The target is a DUF5678 domain-containing protein from Methanomicrobia. The site combines an exposed strand edge with neighboring helices and loops, and the starting binder, an 87-residue miniprotein, meets it with its second helix and third strand.

Target sequence: MEEKTELELRLDDKAFEEMREELTKKYPRKWVTIFRGKVISVGDTYDESARKARQEYGEKPMVTRQVVPKGEEKYWIV

Starting binder: GKKIIQKIKIYFPKSLKAKELREKFYEEFKKAVEKKKKDPSIEKIILIVFAENEKRAQFYYSVIKLVVEKNREEFNKYGIRVIVAIQ

Structure prediction before any mutation:
């Protein structure tokens, strides 16, 4: 897993942080998957969101996060 | 079936830097794989990495995410899920 993958994951996590306020309004407590800086799936659970993203884009490095306000995260699923 | 989900709690020394964290986490992953191989009743293992605060949790998440993505097929093969949690 090369430097390109690390950069992509960091950029997608950054994109989540930049969109967090808007996402919290649109999809409170949902799970979103981000690929190449864009939200490509939304689900009620981590697995639903990740599965939908993999179905559309294949097995790629992606970021799946729960939509909660900054500072309210208690855990991260990796 | 009637398989169980095993939770394993992991606590890392606060002094670990990114490289050391990657190595020690990978060791924990290998231990989980061996446990899964030895006990067919285990359907899934959840590795729970505890952090004392959000800053520490974010550091663990960022480093461990890379390890998991580099080895995603193996994590899936053995049914190993990773969670970083604030204690």
């Amino acid at each position: 897993m090369e430097e390109k993958t690390e950069l992509e994951l960091r950029l997608d996590d950054k994109a989540f942080e930049e969109m967090r306020e808007e996402l919290t309004k649109k999809y409170p407590r949902k799970w979103v998957t981000i690929f190449r800086g864009k939200v490509i799936s939304v689900g009620d659970t981590y697995d639903e969101s990740a599965r939908k993203a993999r179905q559309e884009y294949g097995e790629k490095p992606m970021v799946t996060r729960q939509v909660v306000p900054k500072g309210e995260e208690k855990y991260w699923i990796v | 079936g009637k398989k169980i989900i095993q939770k394993i709690k992991i606590y890392f020394p606060k002094s670990l830097k990114a490289k050391e964290l990657r190595e020690k986490f990978y060791e924990e992953f290998k231990k989980a794989v061996e446990k899964k191989k030895k006990d067919p009743s285990i359907e899934k293992i959840i590795l729970i990495v505890f952090a004392e605060n959000e800053k520490r949790a974010q550091f663990y998440y960022s480093v461990i995410k890379l390890v998991v993505e580099k080895n995603r097929e193996e994590f899936n093969k053995y049914g190993i899920r990773v969670i970083v949690a604030i204690q």

At the outset, binder V82, V84 and I86 form backbone hydrogen bonds with target V78, W76 and K74, while binder helix 2 lies across target W76, D13 and L9. All structures and binding effects here come from a computer model, not from measurement. Mutations always refer to the binder, and each design is built from and compared with the working design, the best one so far.

Problem. What does G1→Q/Y61→L/V84→I do, changing the N-terminus, helix 2 and strand 3?

Solution. It underperforms badly in silico. Binder Y61 touches target W76 and hydrogen-bonds to target D13; leucine, having no polar group, keeps only the W76 contact. Binder K65 gains a salt bridge to D13 but loses its hydrogen bond to the target M62 backbone. Binder I84 adds contact with target V78, and position 1 stays out of the interface. The lost hydrogen bonds are plausible causes, though no mutation is isolated.

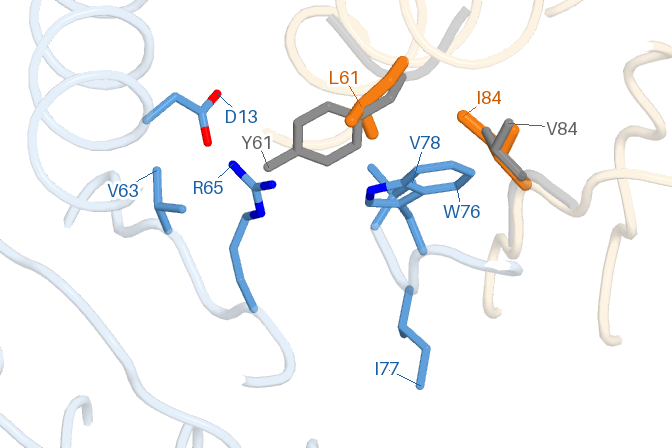
Y61→L and V84→I near target D13, W76 and V78, with old side chains gray, new ones orange and target residues blue. Each close-up shows one of several predicted models, with close polar atoms joined by dashes; the text counts only contacts that most of the models share.

Problem. How does E54→H/A57→W, in helix 2, fare?

Solution. It scores far below the working design. Histidine removes a negative charge near target E73 but finds no steady partner. Alanine 57 rests against target W76, whereas tryptophan spreads across target E73 through W76. Meanwhile binder V84 loses its side-chain contact with W76, and binder R81 leaves target Y46. The large ring may be crowding the paired strands.

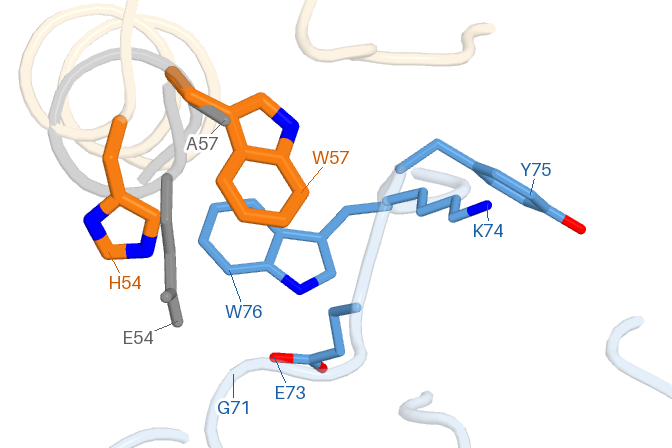
E54→H and A57→W beside target E73, K74, Y75 and W76.

Problem. What follows from E54→I/Y61→R/L66→Q, all along helix 2?

Solution. Predicted affinity decreases sharply. Binder I54 gains contact with target W76. Binder R61 keeps W76 and forms a salt bridge with target D13, though it sits near the positive target R65. Glutamine 66 retains leucine's contact with target E6 but loses T5. With gains and costs so mixed, the contacts do not explain the size of the drop.

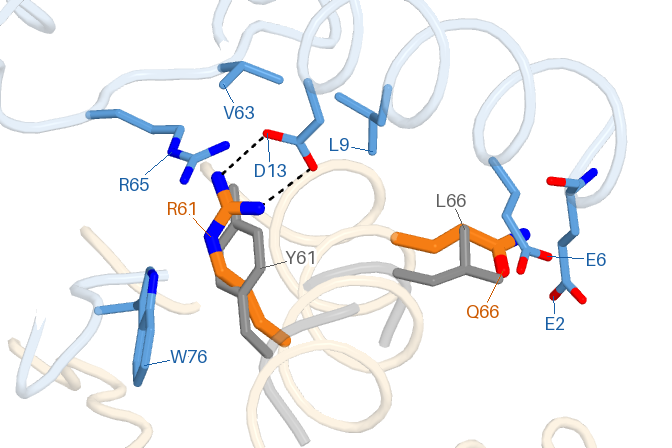
Y61→R and L66→Q with target E6, D13, R65 and W76.

Problem. What is the effect of L66→V/E69→Y, later in the same helix?

Solution. The pair is predicted to boost binding and becomes the working design. Binder E69 touched target L9; tyrosine instead lies against target T5, K60 and P61. The smaller V66 keeps only target E6. Elsewhere, binder E54 meets target W76, and binder K65 loses its bond to the target M62 backbone. An aromatic ring suits proline and the hydrocarbon stem of lysine, so tyrosine may supply the gain, although valine could contribute.

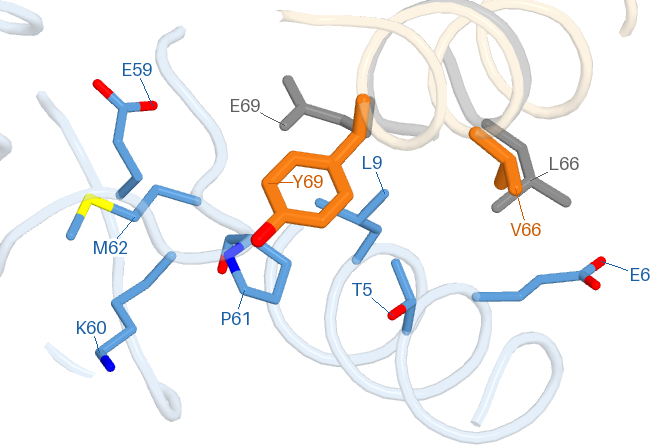
L66→V and E69→Y among target T5, E6, K60 and P61.

Problem. How do the conservative mutations Y69→F/R72→K in helix 2 compare?

Solution. The calculation disfavors them. Phenylalanine stays against target K60 and P61, exchanging T5 for E59. Binder R72 forms a salt bridge with target E59, which lysine only grazes. Arginine's longer reach and broad charged head may matter here, though the missing tyrosine hydroxyl is not ruled out.

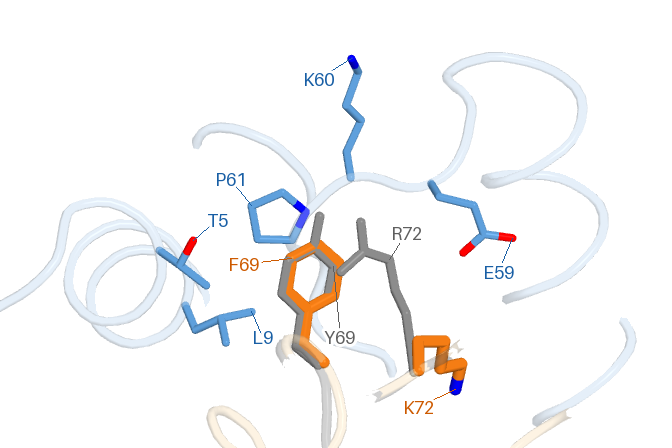
Y69→F and R72→K near target E59, K60 and P61.

Problem. What happens with R72→A in helix 2 plus V82→A/I86→L in strand 3?

Solution. The design scores below the working design. Binder A82 and L86 preserve their backbone hydrogen bonds and their contacts with target V78 and W76, respectively, and binder I64 also reaches V78. Alanine 72 cannot bridge to target E59. That is the clearest loss and a likely contributor.

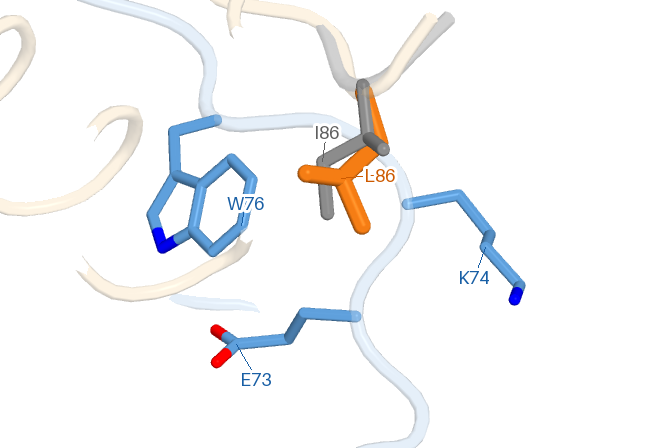
I86→L beside target E73, K74 and W76.

Problem. Where does E54→D/V84→I, spanning helix 2 and strand 3, land?

Solution. It underperforms in silico. The shorter aspartate loses target W76 while leaving a negative charge near target E73. Isoleucine 84 again adds target V78. Binder Y61 also meets V78, but loses its hydrogen bond to target D13. Extra bulk at 84 may disturb this neighbor, though the aspartate could be responsible too.

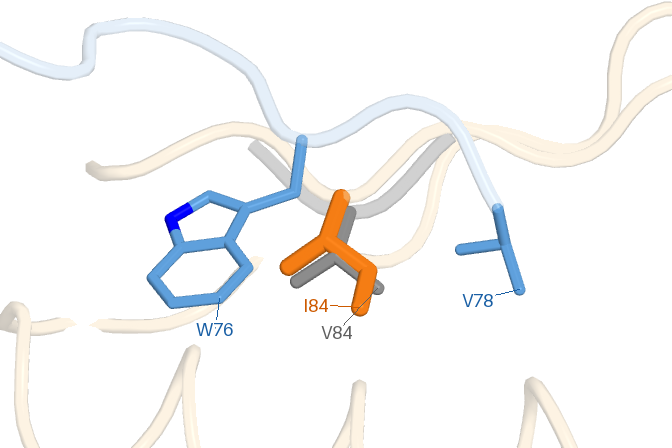
V84→I with target W76 and V78.

Problem. What does the model make of E54→T/R72→Y, at opposite ends of helix 2?

Solution. Predicted affinity decreases. Threonine relieves the repulsion with target E73 but only brushes target W76. Tyrosine 72 hydrogen-bonds to target R54 and touches both it and target E59, at the cost of arginine's salt bridge. These neutral contacts may be a poor exchange for the charge pair.

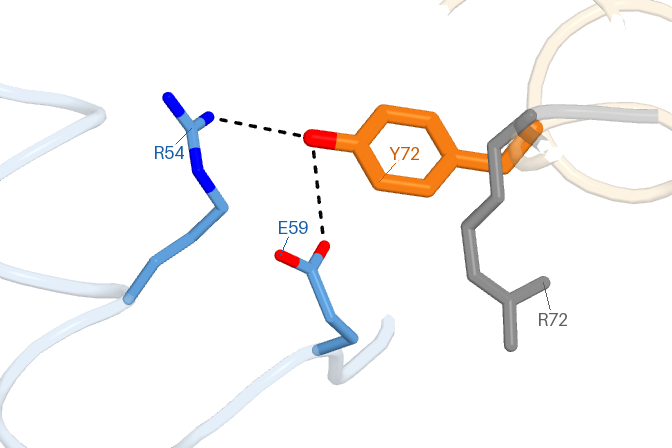
R72→Y near target R54 and E59.

Problem. How does E54→L/V66→L/Y69→F in helix 2 turn out?

Solution. It scores about level with the working design, which is retained. Leucine 54 keeps target W76 without the repulsive charge, leucine 66 regains target T5, and phenylalanine 69 preserves tyrosine's contacts with target T5, K60 and P61. Unless opposing effects cancel, the ring at 69 matters more than its hydroxyl, which points toward R72→K as the earlier liability.

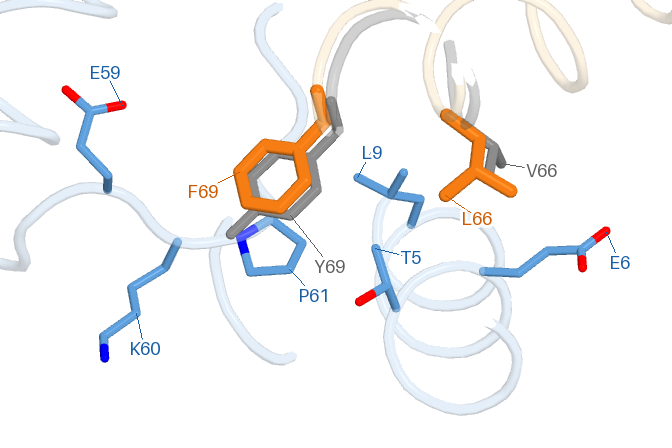
V66→L and Y69→F among target T5, E6, K60 and P61.

Problem. What comes of Y69→P in helix 2 together with A85→V in strand 3?

Solution. The pair is predicted to diminish binding greatly. Proline gives up the ring's contacts with target T5, K60 and P61 and scarcely reaches target L9. Lacking a backbone NH, it may also distort the helix. Position 85 stays marginal to target K74 and Y75, while binder I83 shifts from target Y75 to I77. Proline is the likelier cause.

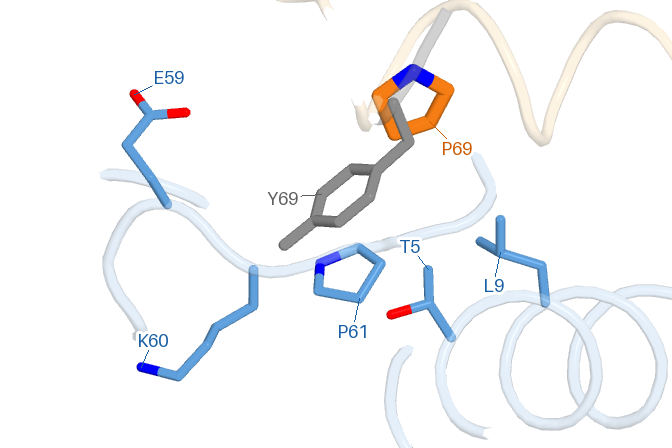
Y69→P near target T5, L9, K60 and P61.

Problem. What is the result of Y61→I/V84→F, on the helix and the strand?

Solution. The calculation strongly disfavors it. Isoleucine 61 keeps target W76 but abandons target D13. Phenylalanine 84 adds target V78, yet binder I86 loses its backbone hydrogen bond to target K74. The ring may be too large for this space, loosening the end of the strand pairing.

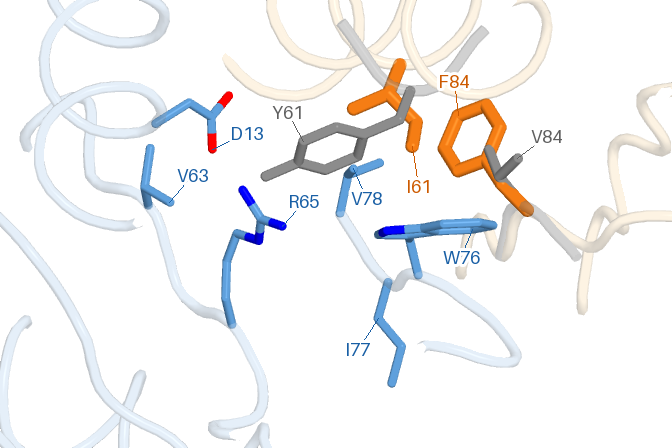
Y61→I and V84→F around target D13, W76 and V78.

Problem. And Y61→Q/I83→V/V84→F, in the same region?

Solution. It falls far below the working design in silico. The model cannot place this binder reliably, so the fate of the contacts with target D13, Y75 and W76 is unknown. Another poor result with F84 fits the crowding idea without establishing it.

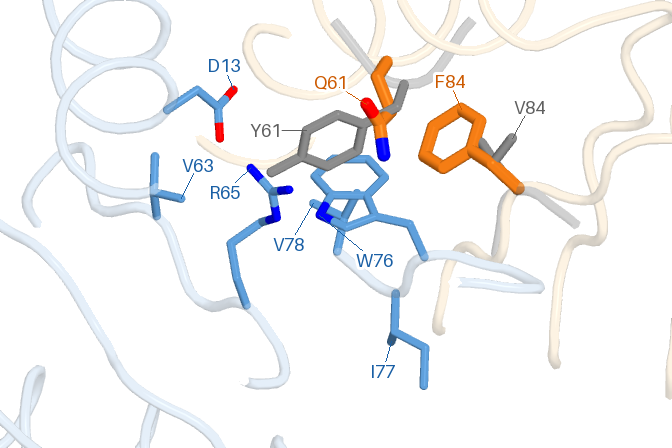
Y61→Q and V84→F with target D13, W76 and V78.

Problem. How does Y61→R/S62→L in helix 2 perform alongside R81→E in strand 3?

Solution. It outperforms the working design in silico and replaces it. Arginine 61 turns tyrosine's hydrogen bond to target D13 into a salt bridge and lies against target W76 and R65, despite sharing the latter's charge. Serine 62 had no steady partner, whereas leucine covers target L9, R10 and D13. Glutamate 81 forfeits a salt bridge to target D47.

Elsewhere, binder R22 reaches target E2 and bridges to E6, and binder K65 hydrogen-bonds to target Y46, while binder V68, Y69 and I83 lose some packing. Since Y61→R also appeared in a much poorer design, its context evidently matters; the new hydrophobic coverage from L62 is a plausible source of the gain.

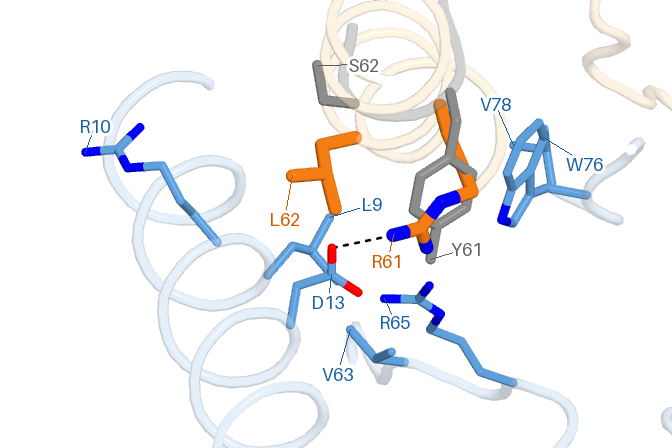
Y61→R and S62→L against target L9, R10, D13, R65 and W76.

Problem. What do R61→Q/V66→A do on this version of helix 2?

Solution. Predicted affinity decreases steeply. Glutamine keeps target W76 but loses the D13 salt bridge, and alanine keeps target T5 and E6 but loses E2. Binder K65 also releases target Y46. As with leucine and isoleucine at 61, touching the tryptophan without engaging the aspartate appears insufficient.

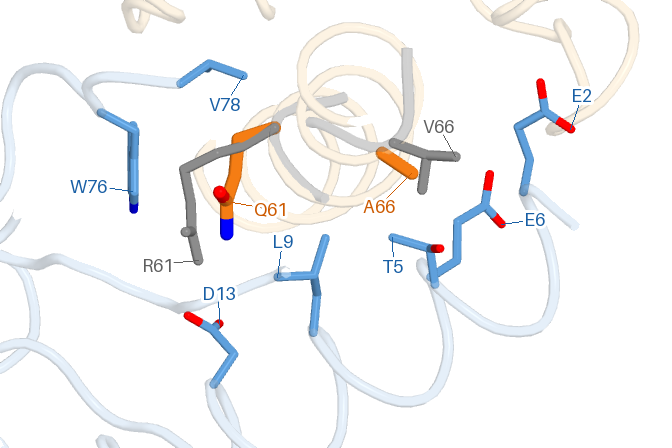
R61→Q and V66→A with target E2, E6, D13 and W76.

Problem. How is Q58→M/V68→A, also in helix 2, judged?

Solution. It is disfavored by the calculation. Methionine touches target W76 as glutamine did, and alanine loses only a faint contact with target V78. The larger changes are indirect: binder R22 loses its bridge to target E6, binder L62 trades target D13 for E6, and binder K65 switches its hydrogen bond from target Y46 to the M62 backbone. The helix may be seated differently.

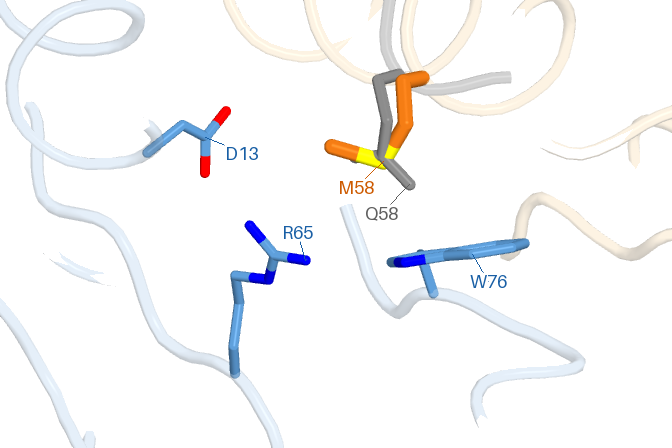
Q58→M near target D13, R65 and W76.

Problem. What is the outcome of Q58→A/K65→Q in the middle of helix 2?

Solution. It scores well below the working design, a large drop. Alanine 58 no longer reaches target W76. Binder K65 runs its hydrocarbon stem between target L9 and V78 and hydrogen-bonds to Y46; the shorter glutamine retains only V78. Binder R22 and V66 also lose target E2, and binder E54 loses W76. Both shortened side chains probably leave gaps.

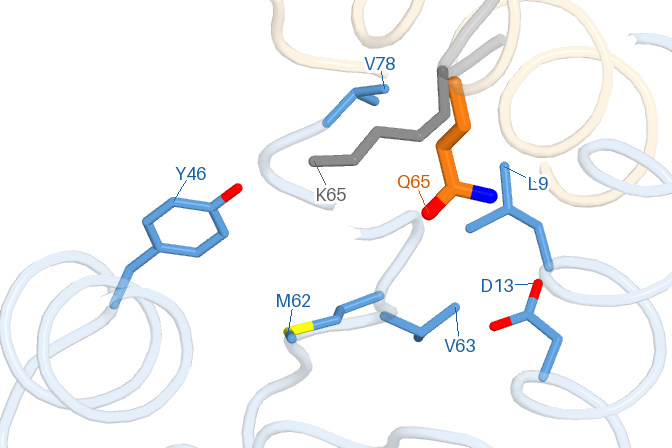
K65→Q among target L9, Y46 and V78.

Problem. What does V63→T in helix 2 do when combined with I86→L in strand 3?

Solution. Predicted affinity increases, making this the working design. Binder V63 only skims target E6, while threonine, similar in shape, offers it a hydrogen bond. Leucine 86 preserves the backbone bond to target K74 and the W76 contact, and adds packing against K74. Either could help, although I86→L also appeared in a disfavored design.

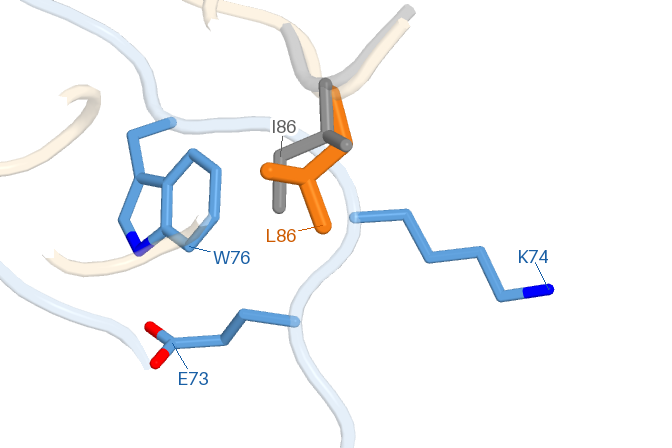
I86→L next to target E73, K74 and W76.

Problem. How does A18→R/R22→Y, in helix 1, fare?

Solution. The pair is predicted to diminish binding. Unlike alanine, arginine 18 forms a salt bridge with target E6, but it also approaches the positive target R10. Tyrosine 22 reduces the original E6 salt bridge to a hydrogen bond and loses target E2, while binder Y69 loses target E59. Relocating the charge may cost more in repulsion and packing than it returns.

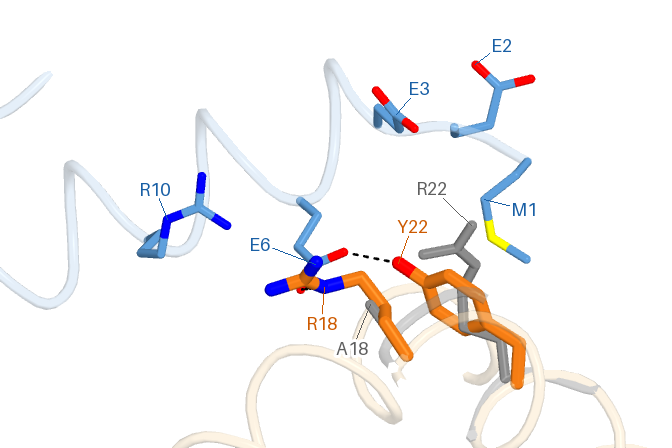
A18→R and R22→Y near target E2, E6 and R10.

The best design overall carries Y61→R/S62→L/V63→T/L66→V/E69→Y/R81→E/I86→L. It scores far above the start, and its interface is predicted with confidence.

Final binder: GKKIIQKIKIYFPKSLKAKELREKFYEEFKKAVEKKKKDPSIEKIILIVFAENEKRAQFYRLTIKVVVYKNREEFNKYGIEVIVALQ

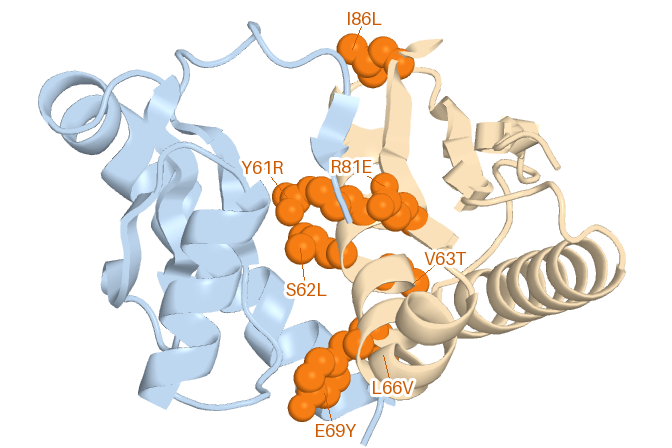
The final complex, with the target pale blue, the binder pale orange and side chains that differ from the start as orange spheres.

The predictions favor a binder that pairs its backbone with target V78, W76 and K74 through modest aliphatic residues: V82, V84 and L86. Around target W76, they favor a small binder A57, the reach of Q58, and a long polar side chain at 61, here arginine, that also engages target D13. Hydrophobic binder L62 covers target L9 and the stem of R10, while binder K65 spans target L9 and V78 and bonds to Y46.

Toward the acidic start of the target's helix, the favored design uses binder R22 and T63 for target E6, binder K70 for target E2, and binder V66 for packing. Target K60 and P61 suit an aromatic ring at binder 69, and target E59 suits arginine at 72.

The predictions argue against tryptophan at binder 57, larger residues at 84, proline at 69, shortening K65, arginine near target R10, and giving up the interactions with target D13 or E59. Because every design combines mutations, these preferences remain inferences about predicted binding.